Researcher: The binder covers a patch of helices and loops where tyrosines and a methionine lie among polar and positively charged side chains. The target is glutamine--fructose-6-phosphate aminotransferase (GlmS) from Sulfurisphaera tokodaii, possibly a single domain, and the binder is an antibody Fv, numbered sequentially along each chain.

Target: VIEEIKNAERVIVIGAGTSYHAGLYFSIELNRLGINSLPVIASEYYNVRSKKGDLVFAISQSGETIDVLQGIRMMRNSGAKIISLTNVIESAIARESDYKIYMRAGPEIGVAATKTFTTQLASILFILSVLKKENLKKMEK

Starting binder: VH: EVQLVQSGAEVKKPGATVKISCKVSGGEFSSYAIHWVQQAPGKGLEWMGRINPSGGSTSYNQKFKDKATITADKSTDTAYMELSSLRSEDTAVYFCARGTYSGYPARDYFDYWGQGTLVTVSS VL: DIQMTQSPSSVSASVGDRVTITCQASQDITSYLAWYQQKPGKAPKLLIYTADDLQSGVPSRFSGSGSGTDFTLTISSLQPEDFATYYCQQYDDYTFGGGTKVEIK

Modeller: The complexes are modelled and the binding outcomes predicted from them, so nothing here is measured. Binder residues are marked VH or VL; the rest belong to the target. Each candidate is compared with the reference, the best design so far.

Researcher: VH Arg107, in CDR-H3, hydrogen-bonds to Asn77 through its backbone and sits near the similarly charged Arg49. Should VH Arg107 to Ser count as a gain in binding?

Modeller: No, the prediction is neutral, and the reference stands. Serine keeps the backbone bond, so removing the repulsion alone appears insufficient.

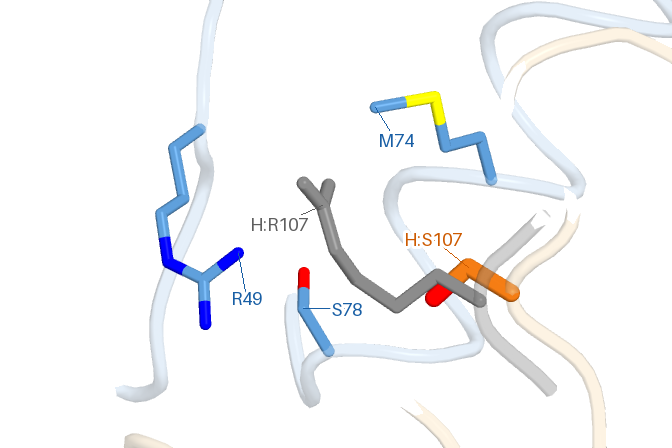
VH Arg107 to Ser, with the old side chain gray, the new one orange, and target Arg49, Met74 and Ser78 blue. The close-ups each come from a single predicted structure, whose polar contacts are dashed; a bond that most other predictions lack is treated as absent in the text.

Researcher: At the same position, does VH Arg107 to Pro leave binding intact?

Modeller: Yes, and it improves predicted binding, becoming the reference. Proline keeps the Asn77 bond and rests against Met74, although VH Pro105 loses its contacts. Since serine also removes the charge, proline's nonpolar ring or its restraint of the loop probably makes the difference.

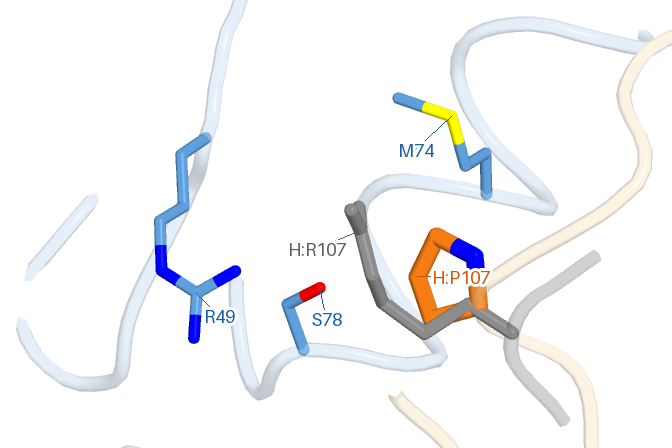
VH Arg107 to Pro, with Arg49, Met74 and Ser78.

Researcher: VH Thr100, in CDR-H3, hydrogen-bonds to Asn77. With VH Thr100 to Val, is binding increased, decreased or unchanged?

Modeller: Greatly decreased in the prediction, so threonine stays. The candidate cannot be placed reliably, leaving its contacts unknown. Valine has a similar shape but lacks the hydroxyl, which suggests that the hydrogen bond matters.

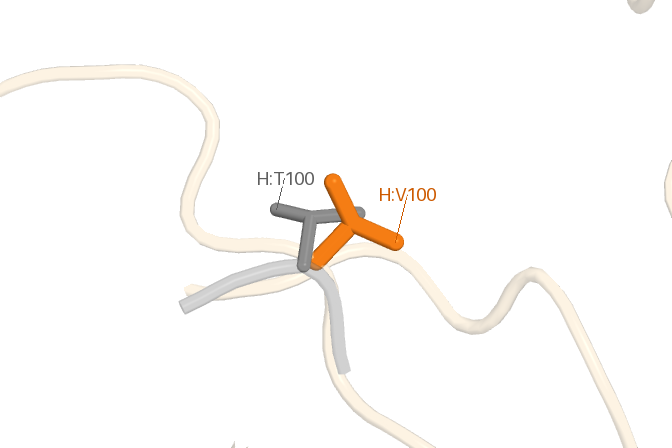
VH Thr100 to Val, with the previous binder overlaid on the new pose.

Researcher: VH Tyr109, also in CDR-H3, lies against Asn77. Is VH Tyr109 to His an improvement?

Modeller: No, computed binding is neither better nor worse, and tyrosine remains. Histidine hydrogen-bonds to Asn77, apparently an even trade for the packing.

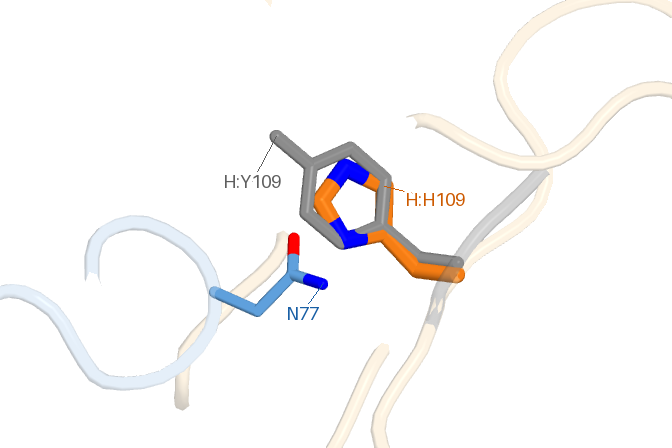
VH Tyr109 to His, beside Asn77.

Researcher: VL Thr50, in CDR-L2, touches Lys52, Ser78 and Gly79 and bonds to the Asn77 backbone, while its own backbone bonds to Lys52. Would VL Thr50 to Val make the complex more or less stable?

Modeller: About equally stable, as modelled, so the reference holds. Valine replaces the Asn77 hydrogen bond with packing and keeps the rest, suggesting that this hydroxyl is dispensable.

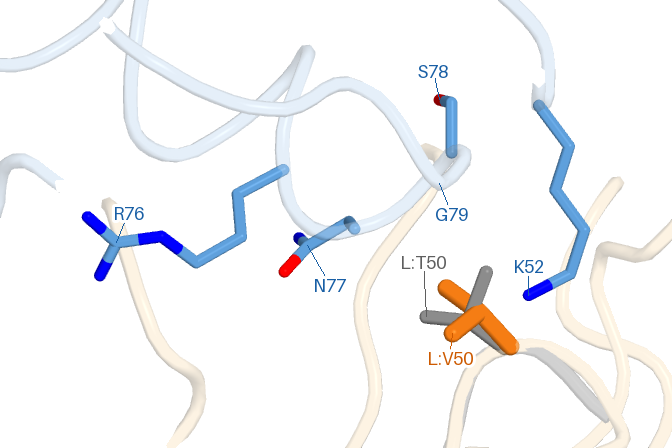
VL Thr50 to Val, with Lys52, Asn77, Ser78 and Gly79.

Researcher: VH Ser102, in CDR-H3, bonds to Gln70 through its backbone. Does VH Ser102 to Gln gain binding?

Modeller: No, it is predicted to lose binding, and serine stays. The backbone bond survives, but among other shifts, VH Tyr32 loses its packing with Arg73 and VL Tyr91 with Asn77. The longer side chain may unsettle the surrounding fit.

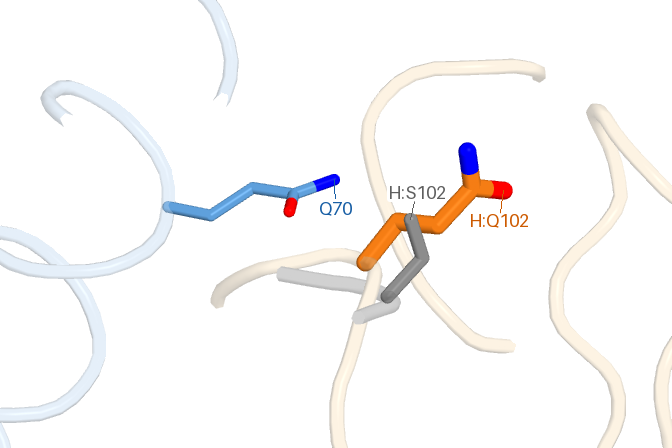
VH Ser102 to Gln, beside Gln70.

Researcher: Back at the threonine facing Lys52 and Asn77 through Gly79, does VL Thr50 to Ala preserve binding?

Modeller: Yes, and predicted binding improves, making this the reference. Alanine retains only the Lys52 backbone bond and the Ser78 contact, while the VH Gly103 backbone gains bonds to Tyr45 and Gln70. Given valine's neutrality, smaller size probably helps the binder settle.

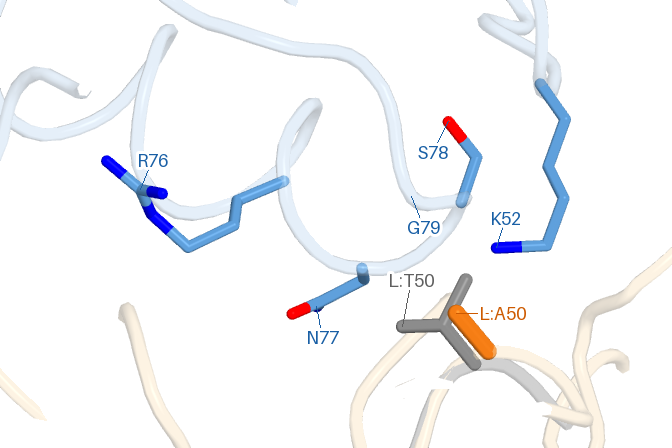
VL Thr50 to Ala, with Lys52, Asn77, Ser78 and Gly79.

Researcher: VH Tyr104, in CDR-H3, leans against Tyr46. How would you classify VH Tyr104 to Trp?

Modeller: Predicted binding is unchanged, as is the reference. Tryptophan meets the same Tyr46, and its larger ring seems to add nothing useful.

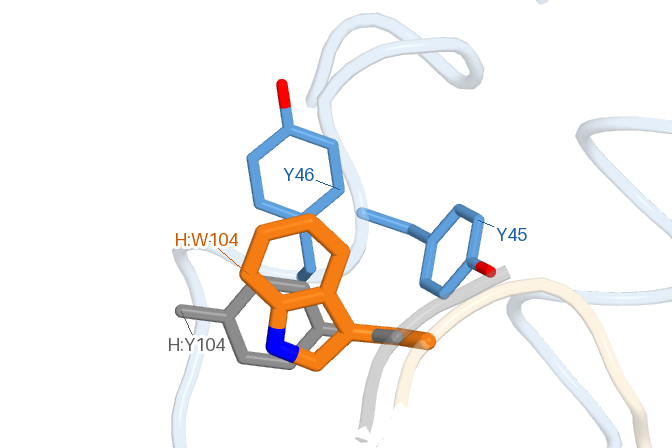
VH Tyr104 to Trp, with Tyr45 and Tyr46.

Researcher: VH Ser31, in CDR-H1, makes a backbone bond to Gln70. Does VH Ser31 to Asp represent an improvement?

Modeller: No, expected binding is about the same, so serine remains. Aspartate keeps that bond and adds a salt bridge to Arg73. The cost of stripping water from the charges, or a lost bond between VH Gly103 and Tyr45, may offset it.

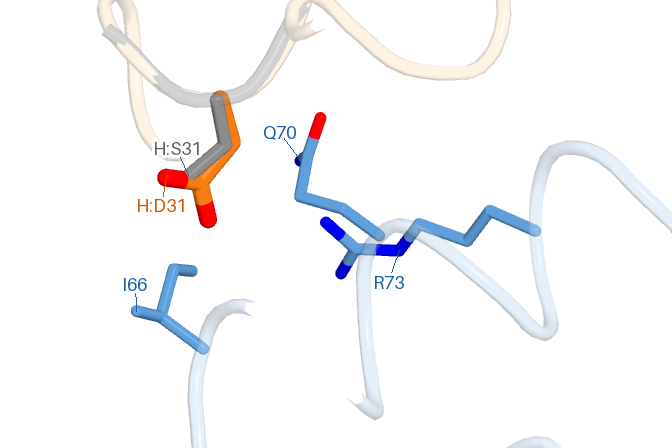
VH Ser31 to Asp, with Ile66, Gln70 and Arg73.

Researcher: VL Thr30, in CDR-L1, hydrogen-bonds to Arg49. With VL Thr30 to Tyr, would the complex be more or less stable?

Modeller: Less stable in the prediction, so the change is dropped. Tyrosine lies against Arg49, and VL Tyr32 picks up a bond to it, but VH Gly103 and VH Asp108 lose bonds to Tyr45 and Asn77, respectively. The bulky ring may shift the interface.

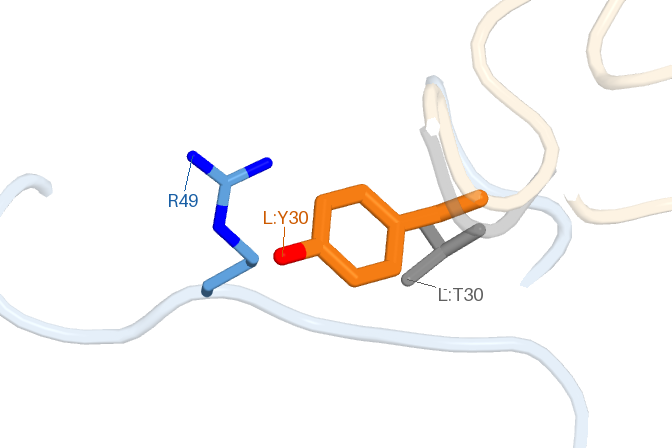
VL Thr30 to Tyr, beside Arg49.

Researcher: For that same partner of Arg49, should VL Thr30 to Asp be considered a gain?

Modeller: Yes, it gains predicted binding and becomes the reference. The hydrogen bond becomes a salt bridge, with other contacts undisturbed. A short acidic side chain likely suits Arg49, which also pairs with VL Asp92.

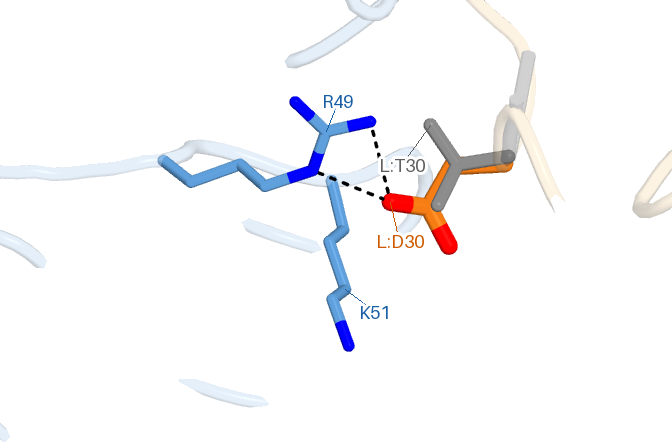
VL Thr30 to Asp, with Arg49 and Lys51.

Researcher: VH Tyr101, in CDR-H3, nestles among Tyr45, Arg73 and Met74. Does VH Tyr101 to Arg leave binding intact?

Modeller: No, it severely impairs predicted binding, and tyrosine stays. Arginine bonds to Tyr45 and still touches Arg73 and Met74, but CDR-H1 loses contacts with Gln70 and Arg73. A flexible, charged chain is probably a poor substitute for the ring.

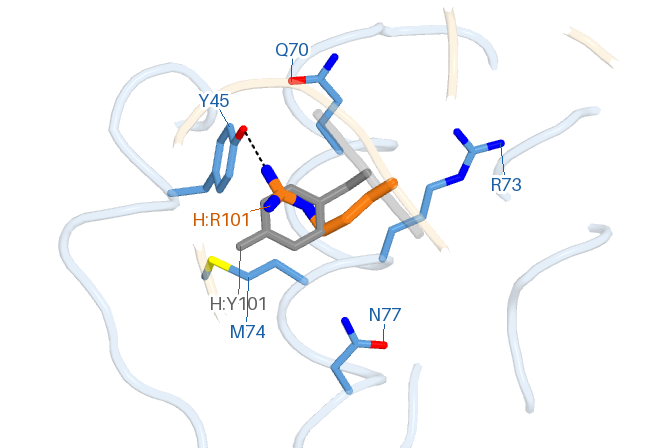
VH Tyr101 to Arg, with Tyr45, Gln70, Arg73 and Met74.

Researcher: VH Tyr32, in CDR-H1, lies along Arg73 and hydrogen-bonds to it. Does VH Tyr32 to Gln increase binding, decrease it or leave it unchanged?

Modeller: Unchanged, by prediction, so the reference stands. Glutamine only grazes Arg73, but VH Glu28 and VH Ser31 engage that arginine instead, which may compensate.

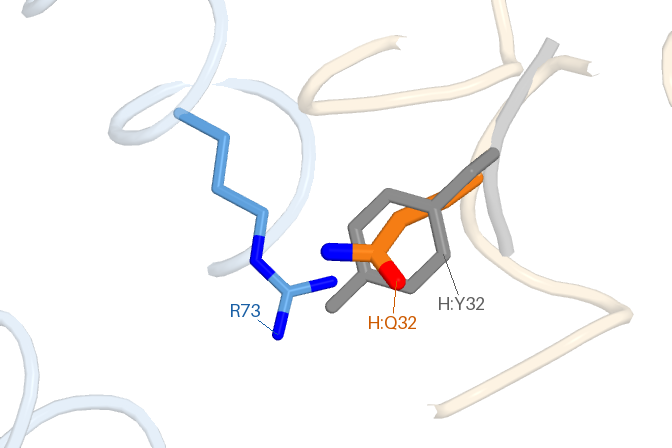
VH Tyr32 to Gln, beside Arg73.

Researcher: Returning to the ring among Tyr45, Arg73 and Met74, is VH Tyr101 to Glu an improvement?

Modeller: No, it is a large predicted regression and is not kept. Glutamate touches only Arg73, and VH Ser31 and VH Ser102 lose their bonds to Gln70. With both charges faring badly, aromatic packing is probably what this position supplies.

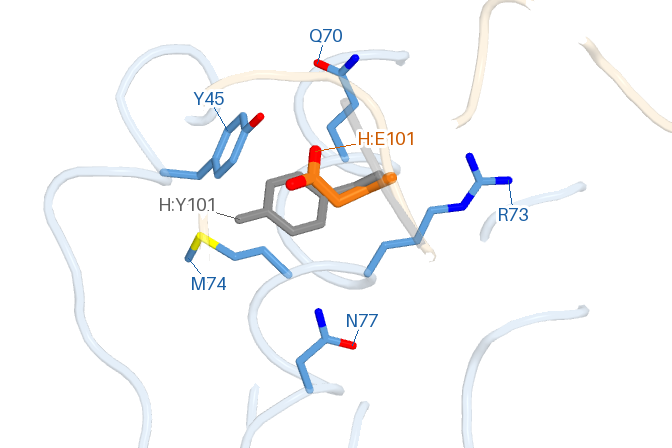
VH Tyr101 to Glu, with Tyr45, Gln70, Arg73 and Met74.

Researcher: Which candidate ranks best overall?

Modeller: The one combining VH Arg107 to Pro, VL Thr50 to Ala and VL Thr30 to Asp. It is predicted to bind far better than the start, and its interface is modelled with confidence.

Its sequence: VH: EVQLVQSGAEVKKPGATVKISCKVSGGEFSSYAIHWVQQAPGKGLEWMGRINPSGGSTSYNQKFKDKATITADKSTDTAYMELSSLRSEDTAVYFCARGTYSGYPAPDYFDYWGQGTLVTVSS VL: DIQMTQSPSSVSASVGDRVTITCQASQDIDSYLAWYQQKPGKAPKLLIYAADDLQSGVPSRFSGSGSGTDFTLTISSLQPEDFATYYCQQYDDYTFGGGTKVEIK

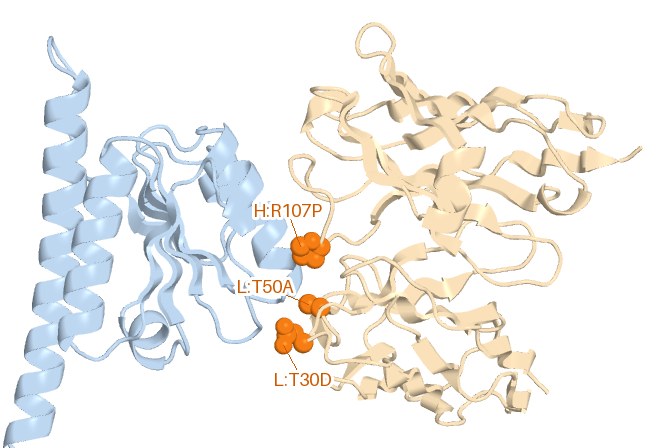
The whole final complex, with the target pale blue, the binder pale orange and the changed side chains as orange spheres.

Researcher: What does this target want from a binder?

Modeller: The predictions favor an aromatic ring at VH 101 against Tyr45, Arg73 and Met74, a hydroxyl at VH 100 for Asn77, and proline at VH 107 beside Met74. They also favor acidic partners for the basic loop, with VL Asp30 joining VL Asp92 at Arg49. VL Asp52 and VL Asp53 pair with Lys52, though no candidate tests them. Small side chains suit VL 50 and VH 102.

They argue against charge at VH 101, losing the VH 100 hydroxyl, and bulk at VL 30 or VH 102. VH 31, 32, 104 and 109 each tolerate the one change tried, and an added salt bridge or a larger ring does not by itself ensure better predicted binding.